The target is a bacterial protein of the YaeQ family, and the sequence used here may be just one domain of it.

Target sequence: MALKATIYKAVVNVADLDRNQFLDANLTLAQHPSETQERMMLRLLAWIKYANERLQFTRGLSSDDEPELWQLNDHLGIDLWIELGLPDEKRLKKACSRAQEVALFAYNSRAAEIWWQQNQNKLAAYPKLTIWYLDDAQLALLSAFADRTMTLQATLQDGGIWLSDDRNNLEIHLTAWQQPA

The site lies mostly on β-strands, with a few loop residues alongside. Against it we compare a ranked series of nanobody (VHH) variants. Every complex is modeled and every binding outcome predicted from those models, so nothing here is measured.

Starting nanobody: QVQLVESGGGLVQPGGSLRLSCAASGFDFSTPGYIFLGWFRQAPGQGLEAVAAINLKFGVIYYADSVKGRFTISRDNSKNTLYLQMNSLRAEDTAVYYCAAIFFGNSRYSNGEEYWGQGTLVTVSS

This is the structural model for those sequences.
Amino acid sequence: MALKATIYKAVVNVADLDRNQFLDANLTLAQHPSETQERMMLRLLAWIKYANERLQFTRGLSSDDEPELWQLNDHLGIDLWIELGLPDEKRLKKACSRAQEVALFAYNSRAAEIWWQQNQNKLAAYPKLTIWYLDDAQLALLSAFADRTMTLQATLQDGGIWLSDDRNNLEIHLTAWQQPA
Amino acid sequence: QVQLVESGGGLVQPGGSLRLSCAASGFDFSTPGYIFLGWFRQAPGQGLEAVAAINLKFGVIYYADSVKGRFTISRDNSKNTLYLQMNSLRAEDTAVYYCAAIFFGNSRYSNGEEYWGQGTLVTVSS
């Protein structure tokens, strides 16, 4: 018997100092029964990194045809496709054929390093693909922010992401394994 | 209602120092709220660059890599004034410097409310 999704609410104030954009968002995250809290918080971090009024969480783990997040344009196209985890090349090739930009957030340090070793040469052929990596230690610290109702201040500057709330301050640095050509 | 007025710009030689001030009115630095205060600059022919900022709610301070160790943001709540102490100035610091306040609030789907000062020119030249 599958359990119901757990609902989290997040008010996120994003100060993106690299793009001089300031966005105030009220987000709802549905934690899938098979999703860890760490993965859910990484989905939230991905939203913050690419913050935009049109960026949406999708059905994610409940759908093979959707990414975790996407940004749709007015012309039935996909401007941004965001994946989490360690997908095979076929999945990423499909994403790159459908979207203008694809971003992957790799995690699970030991598995991610093996996956990267096995795939990096093949994935270099995809000019639209960005690959970010977040190690287990930083992901655990990020997960400390999780609460049914979150109020977060996020600041993006020089490739870093700073998160703050009433109890925590965290500086997160994503490792860029691949950037677009 | 919200107003920001910068002062302290001018001509200075490389290696010199300046202190910029931003007098705020229409809100109080000590009032609880999600207010982001910052110094931004625009050099001739360049886009706007964030220099230093402070999150008033949590007291967290941010600096651009290009100014870390040389510039210091601070505030005086009793004077409702934001400061930027600029030391070891370089020619590439030449720009119009702006003070900004961004009010994050109760919005579900909107940008934060932005208020900008008029700017103060800093010229670093021998």

Numbering runs sequentially along each chain, with no antibody scheme applied. In the starting model, the binder's CDR3 lies along the target's Phe22 to Asp24 and hydrogen-bonds to that stretch through its backbone. CDR2 meets the target around Gln153, Thr155 and Trp162, CDR1 reaches target Ala15, Leu17 and Thr151, and the framework adds contacts from binder residues such as Phe40 and Ala50. Each mutant is made from, and compared with, the best design so far, which we call the parent sequence.

The Y34R mutant's engagement with the target is predicted to remain about steady. In CDR1, binder Tyr34 rests against target Thr151, whereas the arginine hydrogen-bonds to target Asn13. One contact seems to be traded for another of similar worth, and the parent sequence stays as it is.

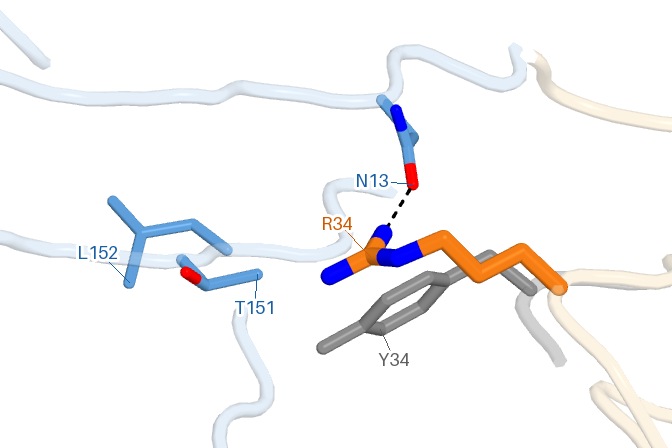
Y34R, with the old side chain in gray, the new one in orange, and target Asn13, Thr151 and Leu152 in blue. Here and below, any dashes link polar atoms that lie close in one sampled model; the text goes by what most predictions agree on, which may be fewer bonds.

Here is what K57T does to this binder: it leaves predicted affinity about the same. Binder Lys57, in CDR2, only grazes target Asp166, and the threonine has no lasting partner. Elsewhere, binder Tyr34 gains contact with target Asn13, and binder Tyr109 with target Ala25 and Trp47, to no net benefit. Opposite charges that hardly meet apparently contribute little. We keep the lysine.

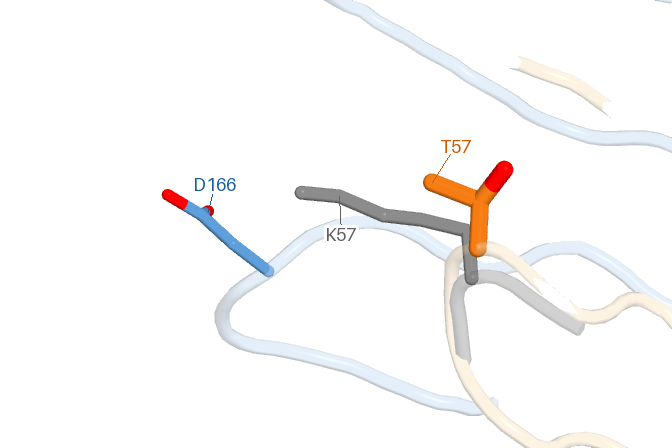
K57T, shown with target Asp166.

What N111R does to predicted binding is strengthen it. Binder Asn111, in CDR3, just brushes target Phe22 and Leu23. The longer, positively charged arginine forms a salt bridge with Glu53 in a target loop, and neighboring binder Ser110 gains a hydrogen bond to the same glutamate. Reaching this acidic group plausibly explains the gain, and N111R enters the parent sequence.

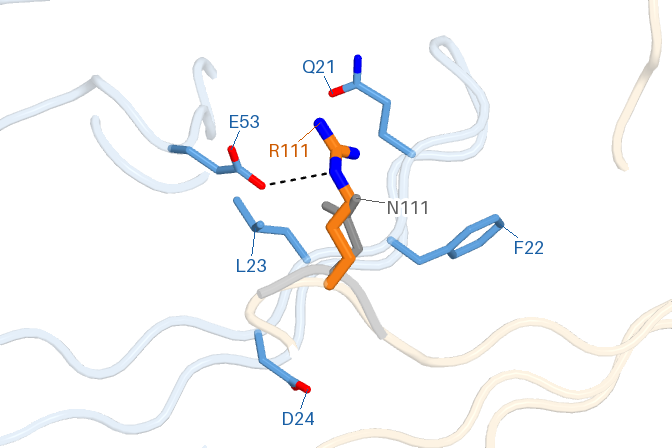
N111R, shown with target Gln21, Phe22, Leu23, Asp24 and Glu53.

For F36H, the direction of predicted binding is sharply downward. Binder Phe36, in CDR1, lies against target Ala15, Leu17 and Thr155. With histidine the binder cannot be placed reliably, so we have no new contacts to read. A polar ring probably suits this largely nonpolar patch poorly, and the change is dropped.

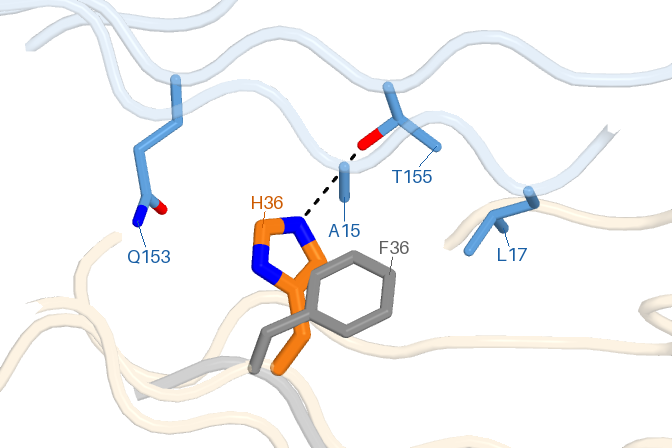
F36H, shown with target Ala15, Leu17, Gln153 and Thr155.

Following D28S, the target is expected to be bound about as well as by the parent sequence. Neither aspartate nor serine at this CDR1 position keeps up any contact with the target, so removing the charge presumably goes unfelt at the interface. Binder Asp28 stays.

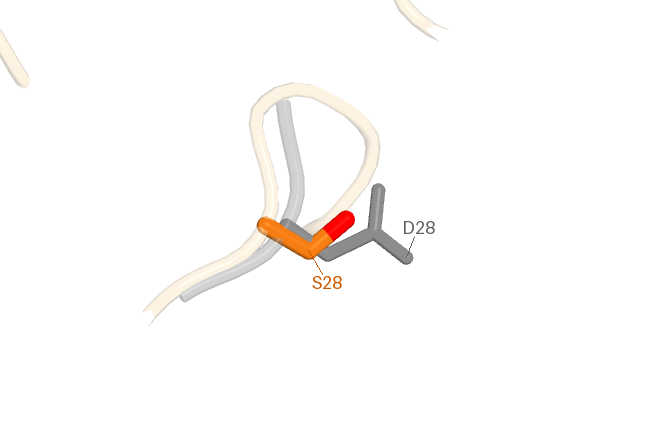
D28S, with no target residue near enough to be drawn.

The F36L mutant's modeled engagement holds roughly level. Where the binder's phenylalanine presses on target Ala15, Leu17 and Thr155, the smaller leucine only skims target Ala15, Leu17 and Phe22. Set beside histidine, this suggests that being nonpolar matters more here than having a ring. A tie does not displace the parent sequence, which retains Phe36.

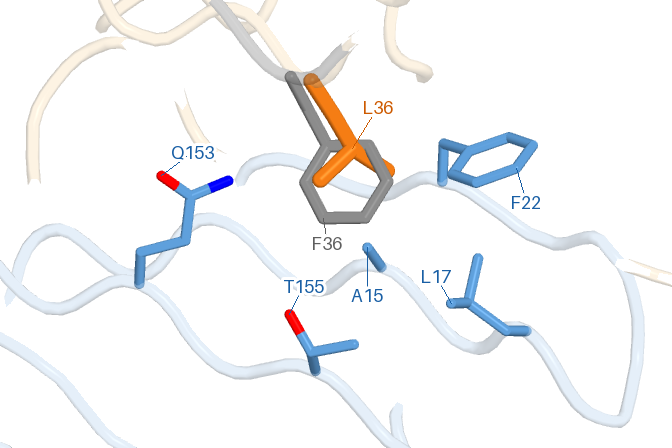
F36L, shown with target Ala15, Leu17, Phe22, Gln153 and Thr155.

Here is what I102T does: it lowers predicted affinity. Binder Ile102, in CDR3, sits against target Phe22, and the mutant yields no dependable model of the complex. Threonine keeps isoleucine's β-branching but is shorter and carries a hydroxyl, so it likely offers that aromatic residue less nonpolar surface. The change is set aside.

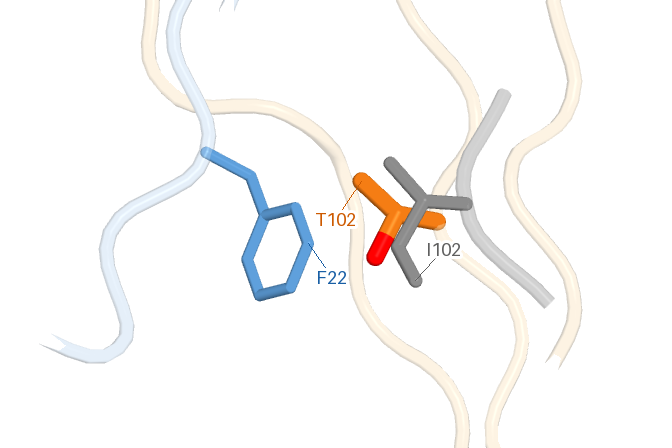
I102T, shown with target Phe22.

What F36Q does to computed binding is weaken it greatly. The phenylalanine that covers target Ala15, Leu17 and Thr155 is gone, and the binder's placement becomes uncertain. Burying an amide costs hydrogen bonds to water, which this patch may be unable to replace. That reading agrees with both histidine and leucine, and the parent sequence stands.

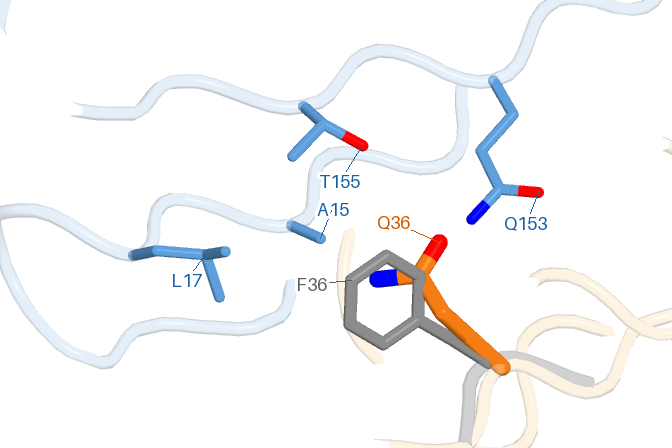
F36Q laid onto the parent sequence's pose, with target Ala15, Leu17, Gln153 and Thr155.

With I102M, predicted binding heads steeply downward. The binder gives up the isoleucine that meets target Phe22, and no trustworthy arrangement emerges for the methionine. Since methionine is also nonpolar, hydrophobicity alone seems insufficient. Together with threonine, it suggests that the position needs isoleucine's compact shape as well as its hydrocarbon surface. Binder Ile102 is retained.

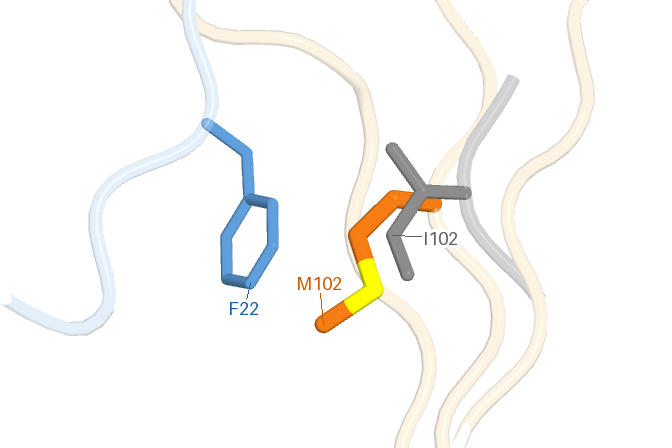
I102M, shown with target Phe22.

Following F104K, the target is expected to be bound far worse than by the parent sequence. Binder Phe104, in CDR3, spans two strand segments of the target, Asn13 to Ala15 and Phe22 to Asp24. The lysine mutant has no well-defined docking, perhaps because a flexible, charged chain is a poor substitute for a broad ring on this surface. It is not carried forward.

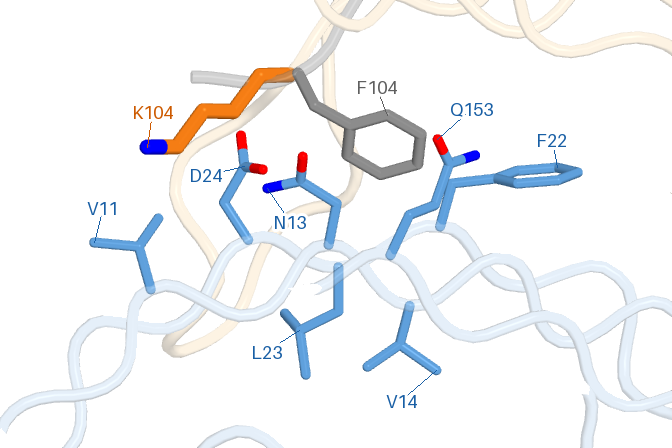
F104K laid onto the parent sequence's pose, with target residues including Asn13, Val14, Phe22, Leu23 and Asp24.

The F104M mutant's engagement is predicted to fade. Methionine still lies against target Asn13, Val14, Phe22 and Leu23, but lacks the ring's contacts with target Ala15 and Asp24. Binder Tyr34 also leaves target Thr151. A long nonpolar side chain appears to do only part of the ring's job, so phenylalanine stays.

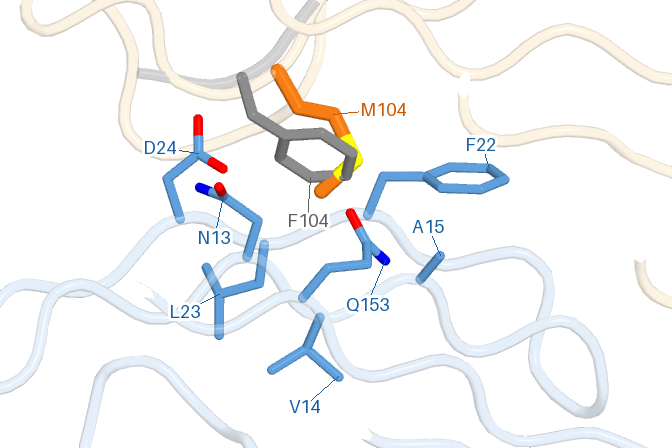
F104M, shown with target Asn13 to Ala15, Phe22 to Asp24, and Gln153.

Here is what F104L does: it lowers predicted affinity a great deal. The ring that bridges the target's Asn13 and Phe22 segments is removed, and the resulting complex is too uncertain to interpret. Leucine is nonpolar, but it may lack both the flat breadth of phenylalanine and the reach that lets methionine partly compensate. The parent sequence is unchanged.

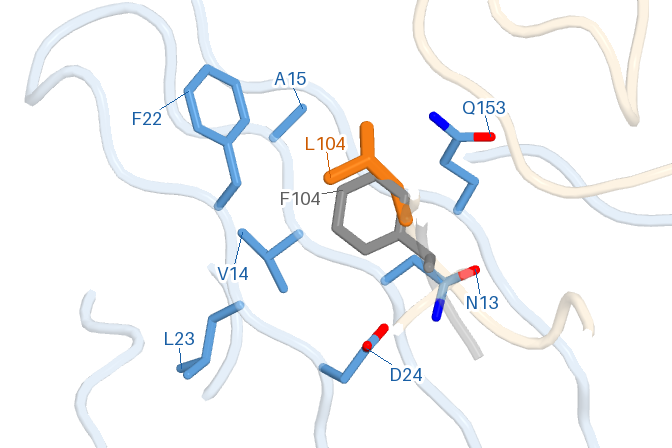
F104L laid onto the parent sequence's pose, with target Asn13 to Ala15, Phe22 to Asp24, and Gln153.

What Y34N does to modeled binding is strengthen it. The binder exchanges tyrosine's contact with target Thr151 for a hydrogen bond from asparagine to target Asn13. Recall that arginine also bonds to that residue, in an earlier parent sequence, and only ties, so the bond alone is not the explanation. A short, neutral amide may make it at less cost in flexibility and desolvation. The parent sequence becomes Y34N+N111R.

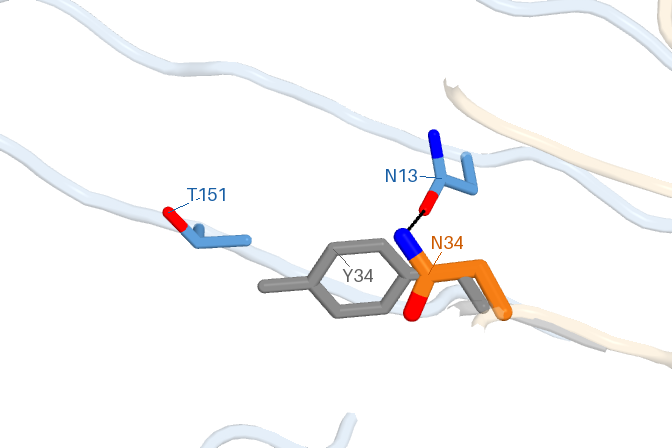
Y34N, shown with target Asn13 and Thr151.

For Y109L, predicted binding moves neither clearly up nor down. Binder Tyr109, in CDR3, has only a glancing contact with target Asp24, while leucine settles against target Ala25 and Glu53. Meanwhile binder Phe58 loses its contact with target Ser164. The gain and loss may cancel, and we keep the tyrosine.

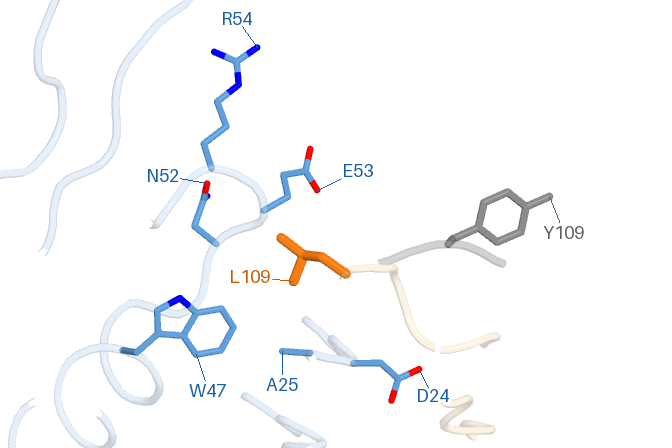
Y109L, with the old binder laid onto the new pose, beside target residues including Asp24, Ala25, Trp47 and Glu53.

Following G112A, the target is expected to be bound better than by the parent sequence. Binder Gly112, in CDR3, makes a backbone-to-backbone hydrogen bond with target Phe22. Alanine preserves the bond and also packs against that residue, and the backbone of binder Gly105 gains a hydrogen bond to target Asn13. The methyl group probably adds nonpolar contact and may also steady the loop. The parent sequence becomes Y34N+N111R+G112A.

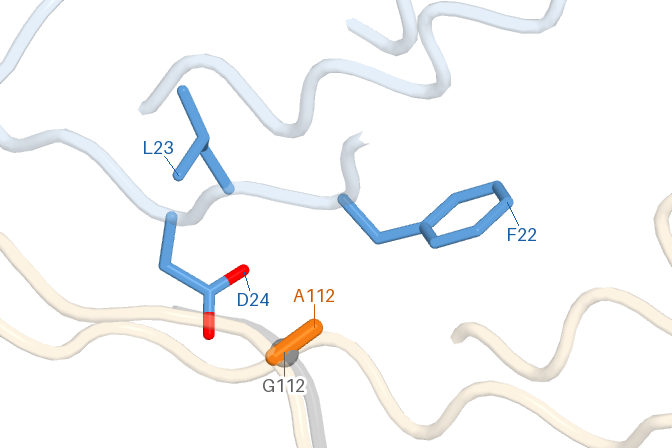
G112A, shown with target Phe22, Leu23 and Asp24.

Made on this parent sequence, the F36L mutant's predicted engagement intensifies. As before, phenylalanine's packing on target Ala15, Leu17 and Thr155 gives way to leucine's light touch on target Ala15, Leu17 and Phe22. This time the surroundings shift. Binder Phe40 gains contact with target Asn20, binder Tyr62 meets target Leu17, and binder Tyr63 recovers the backbone hydrogen bond to target Gln157 seen at the start. In exchange, the hydrogen bonds from binder Asn55 to target Gln153 and from binder Gly105 to target Asn13 are lost, as is binder Phe104's contact with target Leu23.

Leucine's own contacts do not explain the result. The smaller side chain may let its neighbors settle closer, in a way that depends on Y34N, G112A or both, since it only ties without them. The change is kept.

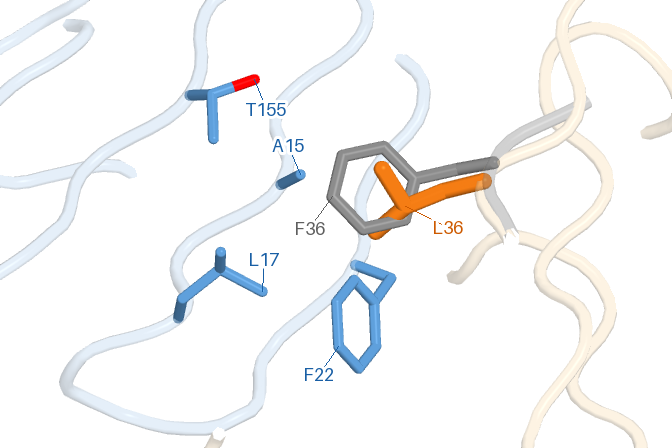
F36L, shown with target Ala15, Leu17, Phe22 and Thr155.

The best design of the series is therefore Y34N+F36L+N111R+G112A. It is predicted to bind far better than the starting nanobody, and its interface is modeled with confidence.

Final nanobody: QVQLVESGGGLVQPGGSLRLSCAASGFDFSTPGNILLGWFRQAPGQGLEAVAAINLKFGVIYYADSVKGRFTISRDNSKNTLYLQMNSLRAEDTAVYYCAAIFFGNSRYSRAEEYWGQGTLVTVSS

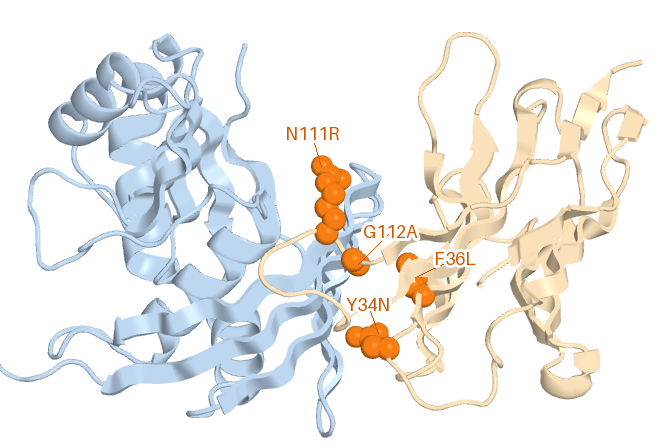
The whole final complex, with the target in pale blue, the binder in pale orange, and side chains that differ from the start as orange spheres.

The predictions favor a binder that gathers nonpolar side chains around target Phe22 and Leu17 while pairing its CDR3 backbone with target Phe22 and Asp24. On the binder, that means phenylalanine's broad ring at 104, isoleucine at 102 and alanine's methyl group at 112. Position 36 does best when nonpolar, with leucine matching or beating phenylalanine depending on the rest of the sequence. Binder Phe40, Ala50, Phe58 and Tyr62 supply further packing, though no mutant tests them.

Among the binder's polar positions, the predictions favor a short amide at 34, which bonds to target Asn13 and Gln153 in the final model. They also favor arginine at 111, although its salt bridge to target Glu53 is not among the final contacts. The changes tried at binder positions 28, 57 and 109 make little difference. What the predictions advise against is a polar side chain at 36, threonine or methionine at 102, and giving up the ring at 104, even for another hydrophobic residue.